A site in which exposed hydrocarbon lies among charged groups asks two things of a binder: it must cover the nonpolar surface closely, and it must find partners for any charges that it shields from water. The target here, an ArsR/SmtB family transcription factor from the Rhizobium/Agrobacterium group, presented such a site to a nanobody. All structures were computed, and the consequence of each swap was judged from the modelled interface, with nothing measured.

Target sequence: MTDRFDEKARLLASMSNAARLRLLIFIVEGELSVGALAARVGISQSALSQHLAKLRDSKLVTTRRDAQTVYYRCDHVGVQKILHILGEIALPQGDGGSTGAQDVRRPVRPTVSRKRTHKPSLAS

Starting nanobody: QVQLQESGGGLVQAGGSLRLSCAASGRTSSLVKMGWFRQAPGKEREFVATVNRNYGTTVYADFVKGRFTLSRDNAKNMVYLQMNSLKPEDTAVYYCGASTRIGRAPDEELYDYWGQGTQVTVSS

Predicted structure:
């Protein structure tokens, strides 16, 4: 019988990394390809693959294929609730999130939702 | 207990630009997401773009293809939709929506508050 604390600790451990938190933020609200995630998080695709493998092993993310592209998404309610609470924790102004939203002329190219029949997962 | 007011709609020639604004008032501290949907006559309302208030992440519908840019001003509880390269197909009533929950941005059911809409008409 798995201890409830063991399960909660595994969830938190899977999320306890700056890169993994950032990629989860991007995919709880939409789907992204591996390439798009790497660009947004600012890490190599090799490093991203390792982080995504950890999240898949913890069952926090799911994948979809559209031809040769793999998209990732996160529908995990626990992750969504934790990210919501983390967003309410006071952080210094000028955090990267606030700055990115204010740049109308040169935004980080936002996620294009592939709502038309394809919601692929990120590469494993 | 949140009110949303759109502005900036109007008539424009194909290829032109418009900037929509949405002001939120009332108990806005609970808002997590704000964004835009649109509804053309005889069609279902469809997702256009949304921004997460805390993290600044944006999601766009596929049809946007870089033509629209969503930005925010959290101090004024405003979101803006800059619409460029407008086409007759963009003719619709544009609704501002707001949500108190993290979840998939295109899912209309997540948005608890709506404005009355602003008409955008693009003439050929």
């Amino acid at each position: 019988m798995t201890d409830r604390f063991d399960e909660k600790a595994r969830l938190l451990a899977s999320m306890s990394n700056a890169a993994r938190l950032r990629l989860l933020i991007f995919i709880v609200e939409g789907e992204l390809s591996v390439g798009a995630l790497a660009a947004r998080v600012g890490i190599s695709q090799s490093a991203l693959s390792q982080h995504l493998a950890k999240l898949r092993d913890s069952k926090l993310v799911t994948t979809r294929r559209d031809a040769q592209t793999v998209y990732y998404r996160c529908d995990h309610v626990g992750v969504q609730k934790i990210l919501h609470i983390l967003g309410e924790i006071a952080l210094p102004q000028g955090d990267g999130g606030s700055t990115g939203a204010q740049d109308v002329r040169r935004p980080v190219r936002p996620t294009v939702s592939r709502k038309r029949t394809h919601k692929p997962s990120l590469a494993s | 207990q949140v009110q949303l007011q759109e502005s900036g709609g109007g008539l424009v020639q194909a290829g032109g630009s418009l900037r929509l604004s949405c002001a939120a008032s009332g108990r806005t501290s609970s808002l997590v997401k704000m964004g835009w949907f649109r509804q053309a006559p005889g069609k279902e309302r469809e997702f256009v773009a949304t921004v997460n208030r805390n993290y600044g992440t944006t999601v766009y519908a596929d049809f946007v293809k870089g033509r629209f840019t969503l930005s925010r001003d959290n101090a004024k509880n405003m979101v803006y939709l800059q619409m460029n390269s407008l086409k007759p197909e963009d003719t619709a009533v544009y609704y501002c929506g707001a949500s108190t929950r993290i979840g998939r941005a295109p899912d209309e059911e997540l948005y608890d508050y709506w404005g009355q809409g602003t008409q955008v008409t693009v003439s050929s």

Residues are numbered sequentially along each chain, without an antibody numbering scheme. The site was largely helical, with the target's I25, F26, V28 and L83 lying among E29, R40, Q80, H84 and E88. From the binder's CDR2, Y55 lay against target I25, L83 and G87, while N52 and T57 hydrogen-bonded to target E29. From CDR3, I102 covered target V28, Q80, L83 and H84, and A105 bonded to E29 backbone to backbone. Each variant was made from, and compared with, the best design so far, called the template.

With T57V+R104K, the binder was predicted to be far tighter than the starting design. Valine, similar to threonine in shape but lacking its hydroxyl, gave up the hydrogen bond to target E29 and stayed against I25 and F26, plausibly a better match for these nonpolar neighbours. In CDR3, K104 remained near the like-charged target R73 but gained a salt bridge with D75. The pose shifted, and neither swap could be credited alone. This variant became the template.

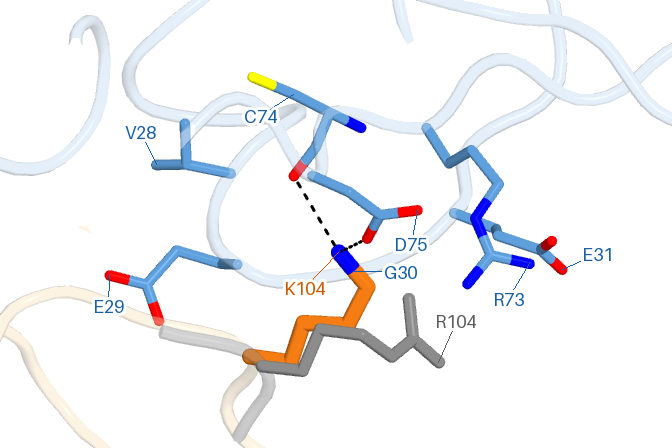
R104K near target E29, R73 and D75, with the old side chain in gray, the new in orange and target residues in blue. Dashes in these pictures mark polar contacts in a single prediction; the discussion ignores those that don't recur across predictions.

When V57Y was introduced, predicted binding weakened greatly. The tyrosine still met target I25 and F26, and reached further to E29 and a hydrogen bond with R40. However, the pose shifted and binder N52 lost its bond to E29, suggesting that the ring was accommodated at its neighbours' expense.

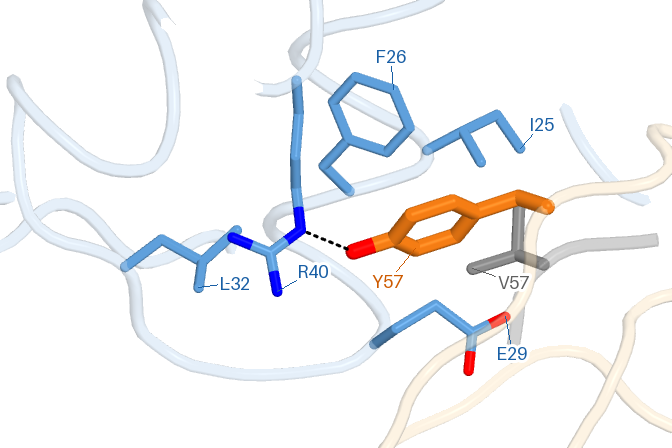
V57Y among target I25, F26, E29 and R40.

Y55D+G103H was classed as strongly reducing predicted affinity. Binder Y55 had both covered nonpolar surface and hydrogen-bonded to the backbone of target L83 and G87, a combination hard for a short, charged aspartate to supply. G103 had only grazed target V28 and E29. The variant could not be placed reliably, so the blame could not be divided.

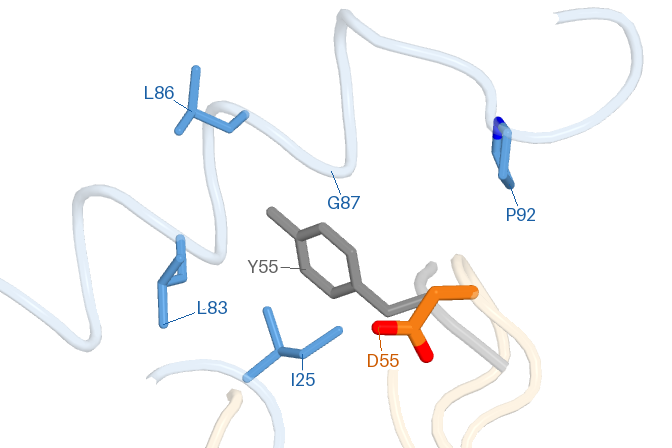
Y55D laid onto the earlier design's pose, beside target I25, L83 and G87.

Carrying V57F+G103N, the binder was expected to be much weaker than the template. No dependable complex emerged. A second aromatic failure at position 57 was consistent with limited room beside target I25 and F26, although the loss of the flexible glycine may also have contributed.

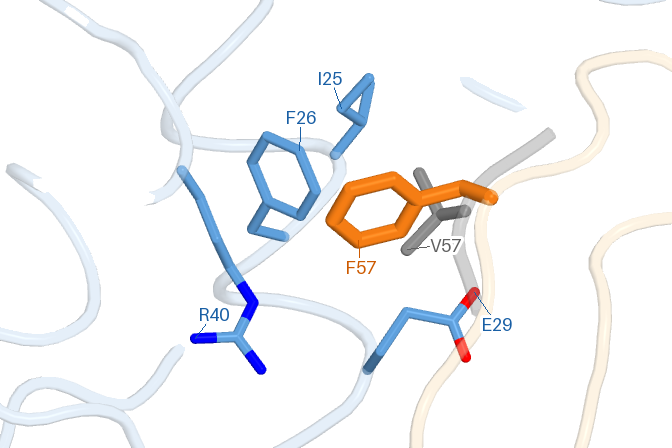
V57F laid onto the earlier design's pose, near target I25, F26, E29 and R40.

Y55P+R101Q+P106G gave a binder modelled as far looser, with its position on the target unresolved. Binder R101 and P106 had made only marginal contact, with target H84 and E29 respectively. Proline at 55, which removed the aromatic ring and hydroxyl and constrained the loop, was the likeliest cause.

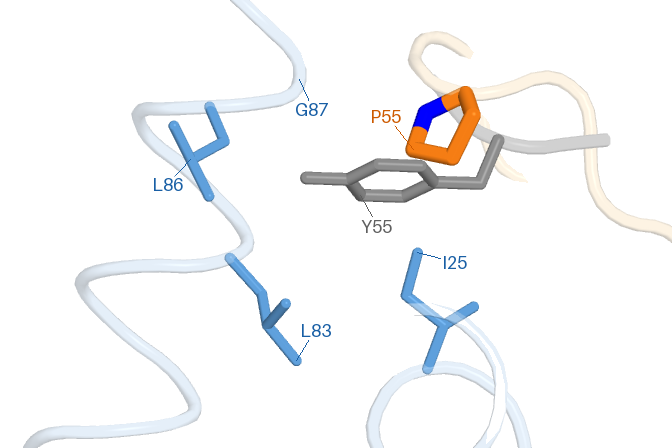
Y55P with target I25, L83, L86 and G87.

Introducing T50L+Y55E+G103L sharply weakened predicted binding, and again no orientation could be trusted. Glutamate brought a charge to the nonpolar surface that Y55 had covered, while the leucines added bulk at two positions that had just skimmed target E29.

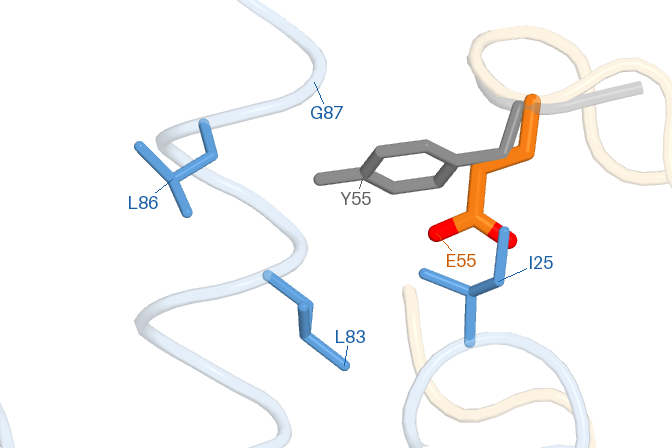
Y55E laid onto the earlier design's pose, near target I25, L83 and G87.

Y55I alone was predicted to be strongly affinity-reducing and left the docking uncertain. This variant isolated position 55 and indicated that hydrophobicity was insufficient there. Isoleucine lacks both the flat ring and the hydroxyl that probably let tyrosine lie against target G87 while bonding to the helix backbone.

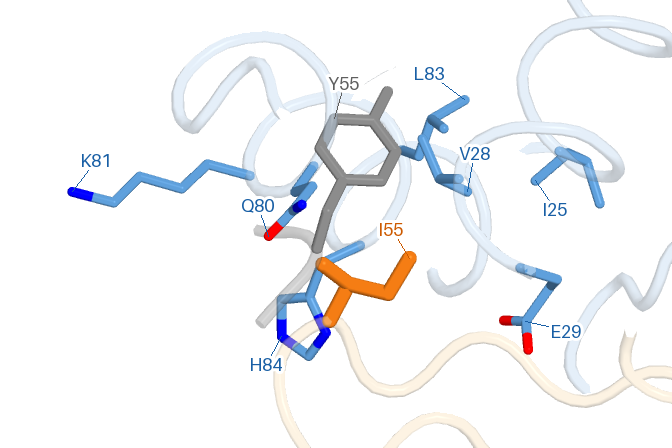
Y55I with target residues including I25, V28, L83 and H84.

Bearing K33R+R101F+P106K, the nanobody was expected to bind more weakly than the template. Arginine preserved the salt bridge that binder K33, in CDR1, made with target E29, and the other two positions remained peripheral. In the shifted pose, binder G103 and A105 gained contacts with E29, but K104 moved away from target R73 and D75. The lost salt bridge to D75 may have contributed.

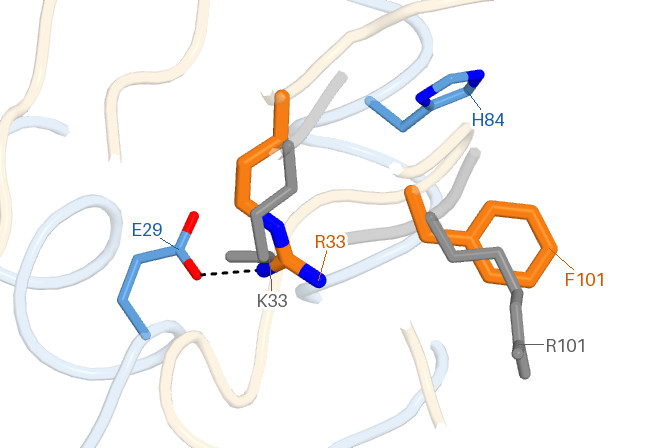
R101F and K33R with target E29 and H84.

For K33E+I102L+G103Y, the prediction was a far looser binder with no well-defined placement. Reversing the charge at 33 replaced a salt bridge to target E29 with likely repulsion. The swaps also reshaped binder I102, which had rested on target V28, L83 and H84, and put a large ring in place of the adjacent glycine, so the charge effect was not isolated.

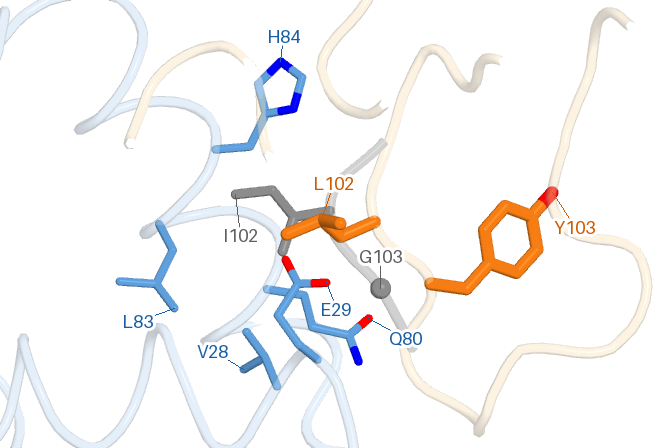
I102L and G103Y laid onto the earlier design's pose, near target V28, E29, L83 and H84.

With I102L+G103D introduced, predicted binding stayed about the same, but the pose was different. Leucine met target K81 and H84, leaving V28 and L83, and aspartate lightly brushed Q80. Glycine at 103 was therefore replaceable, at least in another arrangement. The template was retained.

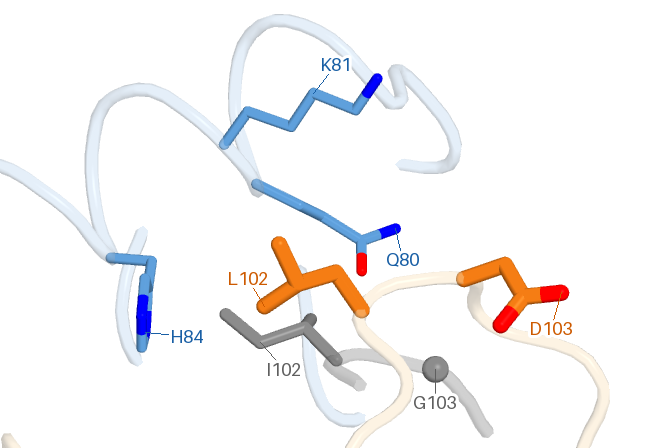
I102L and G103D near target Q80, K81 and H84, with the old binder laid onto the new pose.

Y55G fell among the swaps that greatly reduced computed affinity. Deleting the side chain removed the cover over target I25, L83 and G87, and no credible complex remained. Since glycine could hardly cause crowding, the result suggested that the tyrosine itself held the interface together.

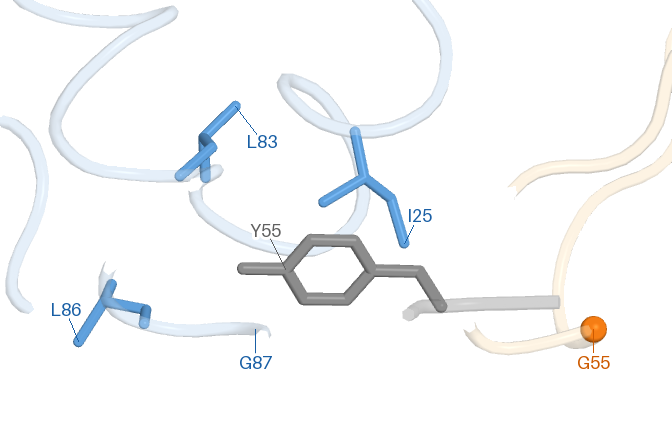
Y55G laid onto the earlier design's pose, beside target I25, L83 and G87.

Carrying K33H+Y55S+V59K, the binder was predicted to be much weaker and could not be docked with confidence. Serine retained a hydroxyl but lacked tyrosine's reach and surface. Mostly uncharged histidine was a poor substitute for the lysine paired with target E29, and V59, which had leaned against that same glutamate, changed too.

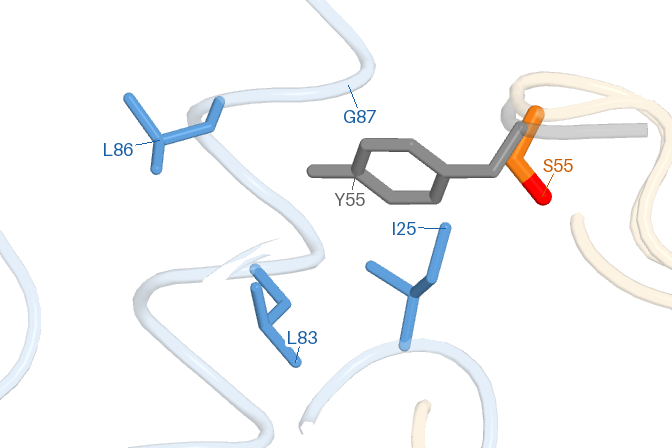
Y55S laid onto the earlier design's pose, beside target I25, L83 and G87.

T50S+V59N+I102F was modelled as looser than the template. Phenylalanine kept the contacts with target V28, L83 and H84 and added Q80, but binder positions 50 and 59 drew back from E29. As the pose shifted, the salt bridge from binder K104 to D75 and the backbone bond from A105 to E29 were both lost, which probably outweighed any gain.

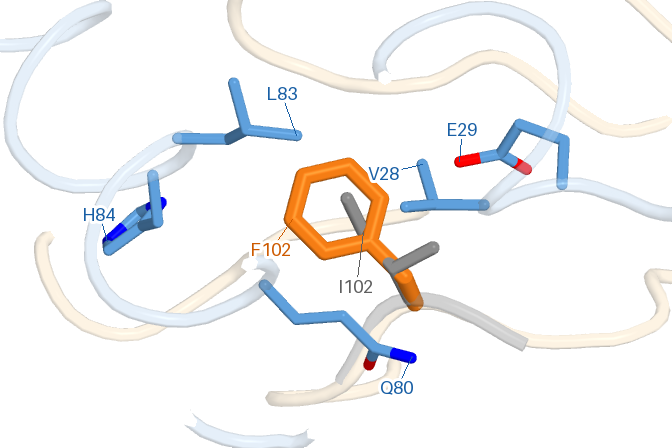
I102F near target V28, Q80, L83 and H84, with the old binder laid onto the new pose.

When I102F was introduced alone, predicted binding was essentially unchanged. The ring lay against target Q80, K81 and H84 in a different pose, much as leucine had. The preceding loss thus seemed to require the swaps at 50 or 59, and the template stood.

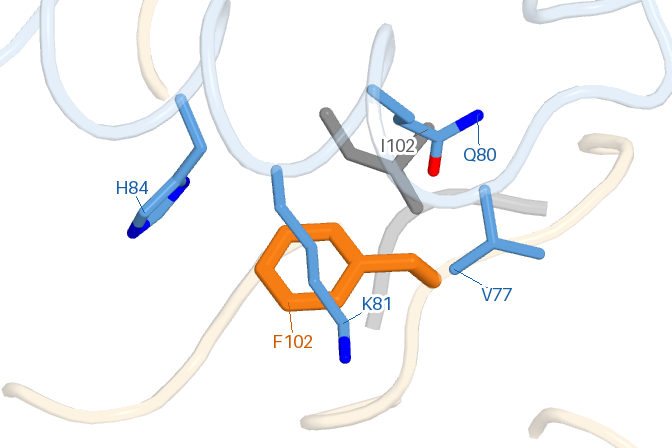
I102F near target Q80, K81 and H84, with the old binder laid onto the new pose.

N54Q+I102R was classed as affinity-reducing in the prediction. Glutamine kept asparagine's contact with target G87 and added a hydrogen bond to the backbone of H84. Arginine, in a different pose, retained H84 but left V28 and L83. A charged residue may have suited 102 less well than the hydrophobic ones, though the swaps were not separated.

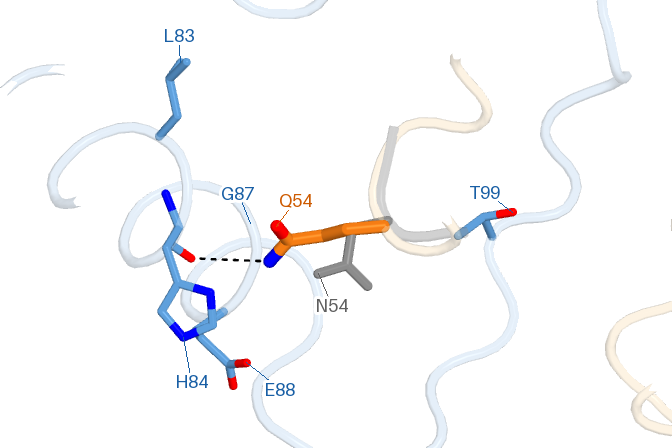
N54Q near target H84, G87 and E88, with the old binder laid onto the new pose.

Carrying V59H, the binder was expected to be about as strong as the template, which was kept. In a different pose, histidine held the contact with target E29, extended to G30 and L32, and hydrogen-bonded to the backbone of F26. These additions did not explain the lack of improvement.

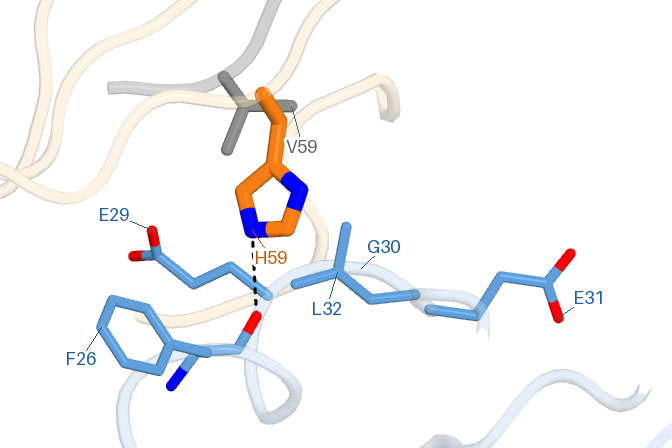
V59H with target F26, E29, G30 and L32.

N54H produced a binder predicted to be tighter. Where asparagine had met only target G87, the imidazole spread across H84, G87 and E88 and hydrogen-bonded to E88, with a shift in pose. A ring apparently made better use of this helix face, where glycine leaves room for close approach. This variant became the template.

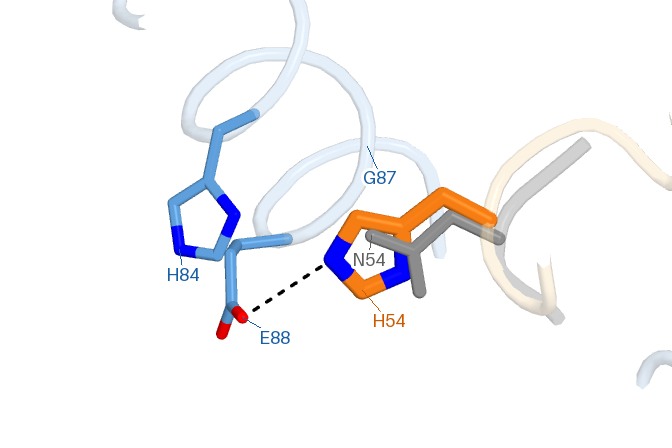
N54H against target H84, G87 and E88, with the old binder laid onto the new pose.

Introducing H54Y+T100K+E109S improved predicted binding over that template, and all three swaps were kept. Tyrosine gave up the hydrogen bond to target E88 but preserved the ring contacts and reached L91 as the pose shifted. Binder position 100 still only grazed target H84, and 109 made no consistent contact. Broader coverage at 54 was the most visible explanation, although the more positive charge from the other swaps could have helped.

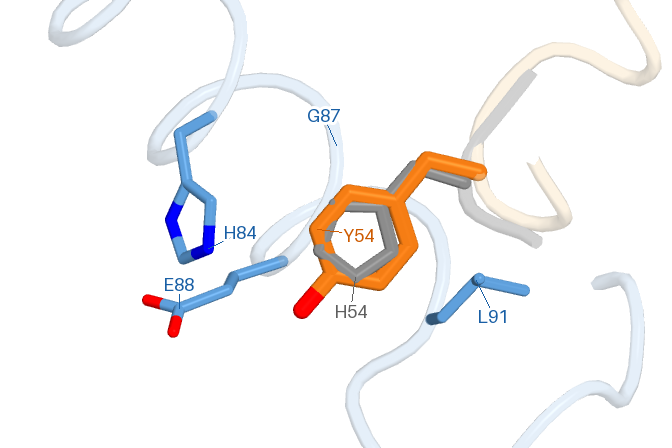
H54Y against target H84, G87, E88 and L91.

This variant was the best overall, differing from the start by N54Y+T57V+T100K+R104K+E109S. Its interface was modelled with confidence, and its predicted binding was far better than that of the starting design.

Final nanobody: QVQLQESGGGLVQAGGSLRLSCAASGRTSSLVKMGWFRQAPGKEREFVATVNRYYGVTVYADFVKGRFTLSRDNAKNMVYLQMNSLKPEDTAVYYCGASKRIGKAPDESLYDYWGQGTQVTVSS

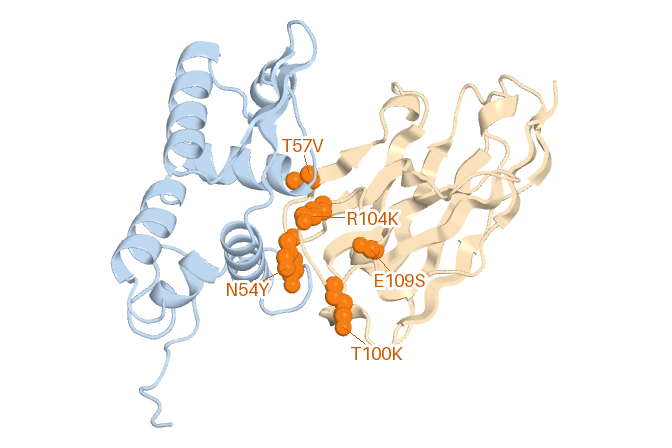
The final complex, with the target in pale blue, the binder in pale orange and side chains that differ from the start as orange spheres.

Overall, the predictions favored a binder that covered the target's helical surface with CDR2 and surrounded E29 with polar partners. Tyrosine at binder position 55 was central, as every variant lacking it fared far worse. Position 54 favored a ring lying along target H84, G87 and E88, whereas 57 favored compact valine against I25 and F26. Target E29 was served by a positive side chain at binder position 33, by N52, and by the backbone of G103 and A105. Position 102 tolerated several hydrophobic residues near target H84, though the pose varied. Binder K104 ended in a backbone bond with target V28, so its earlier salt bridge to D75 appeared dispensable. The predictions argued against replacing Y55, placing an aromatic ring at 57 and, less certainly, putting an acid at 33 or a charge at 102. They also gave little reward for new contacts that came at the cost of existing bonds to E29.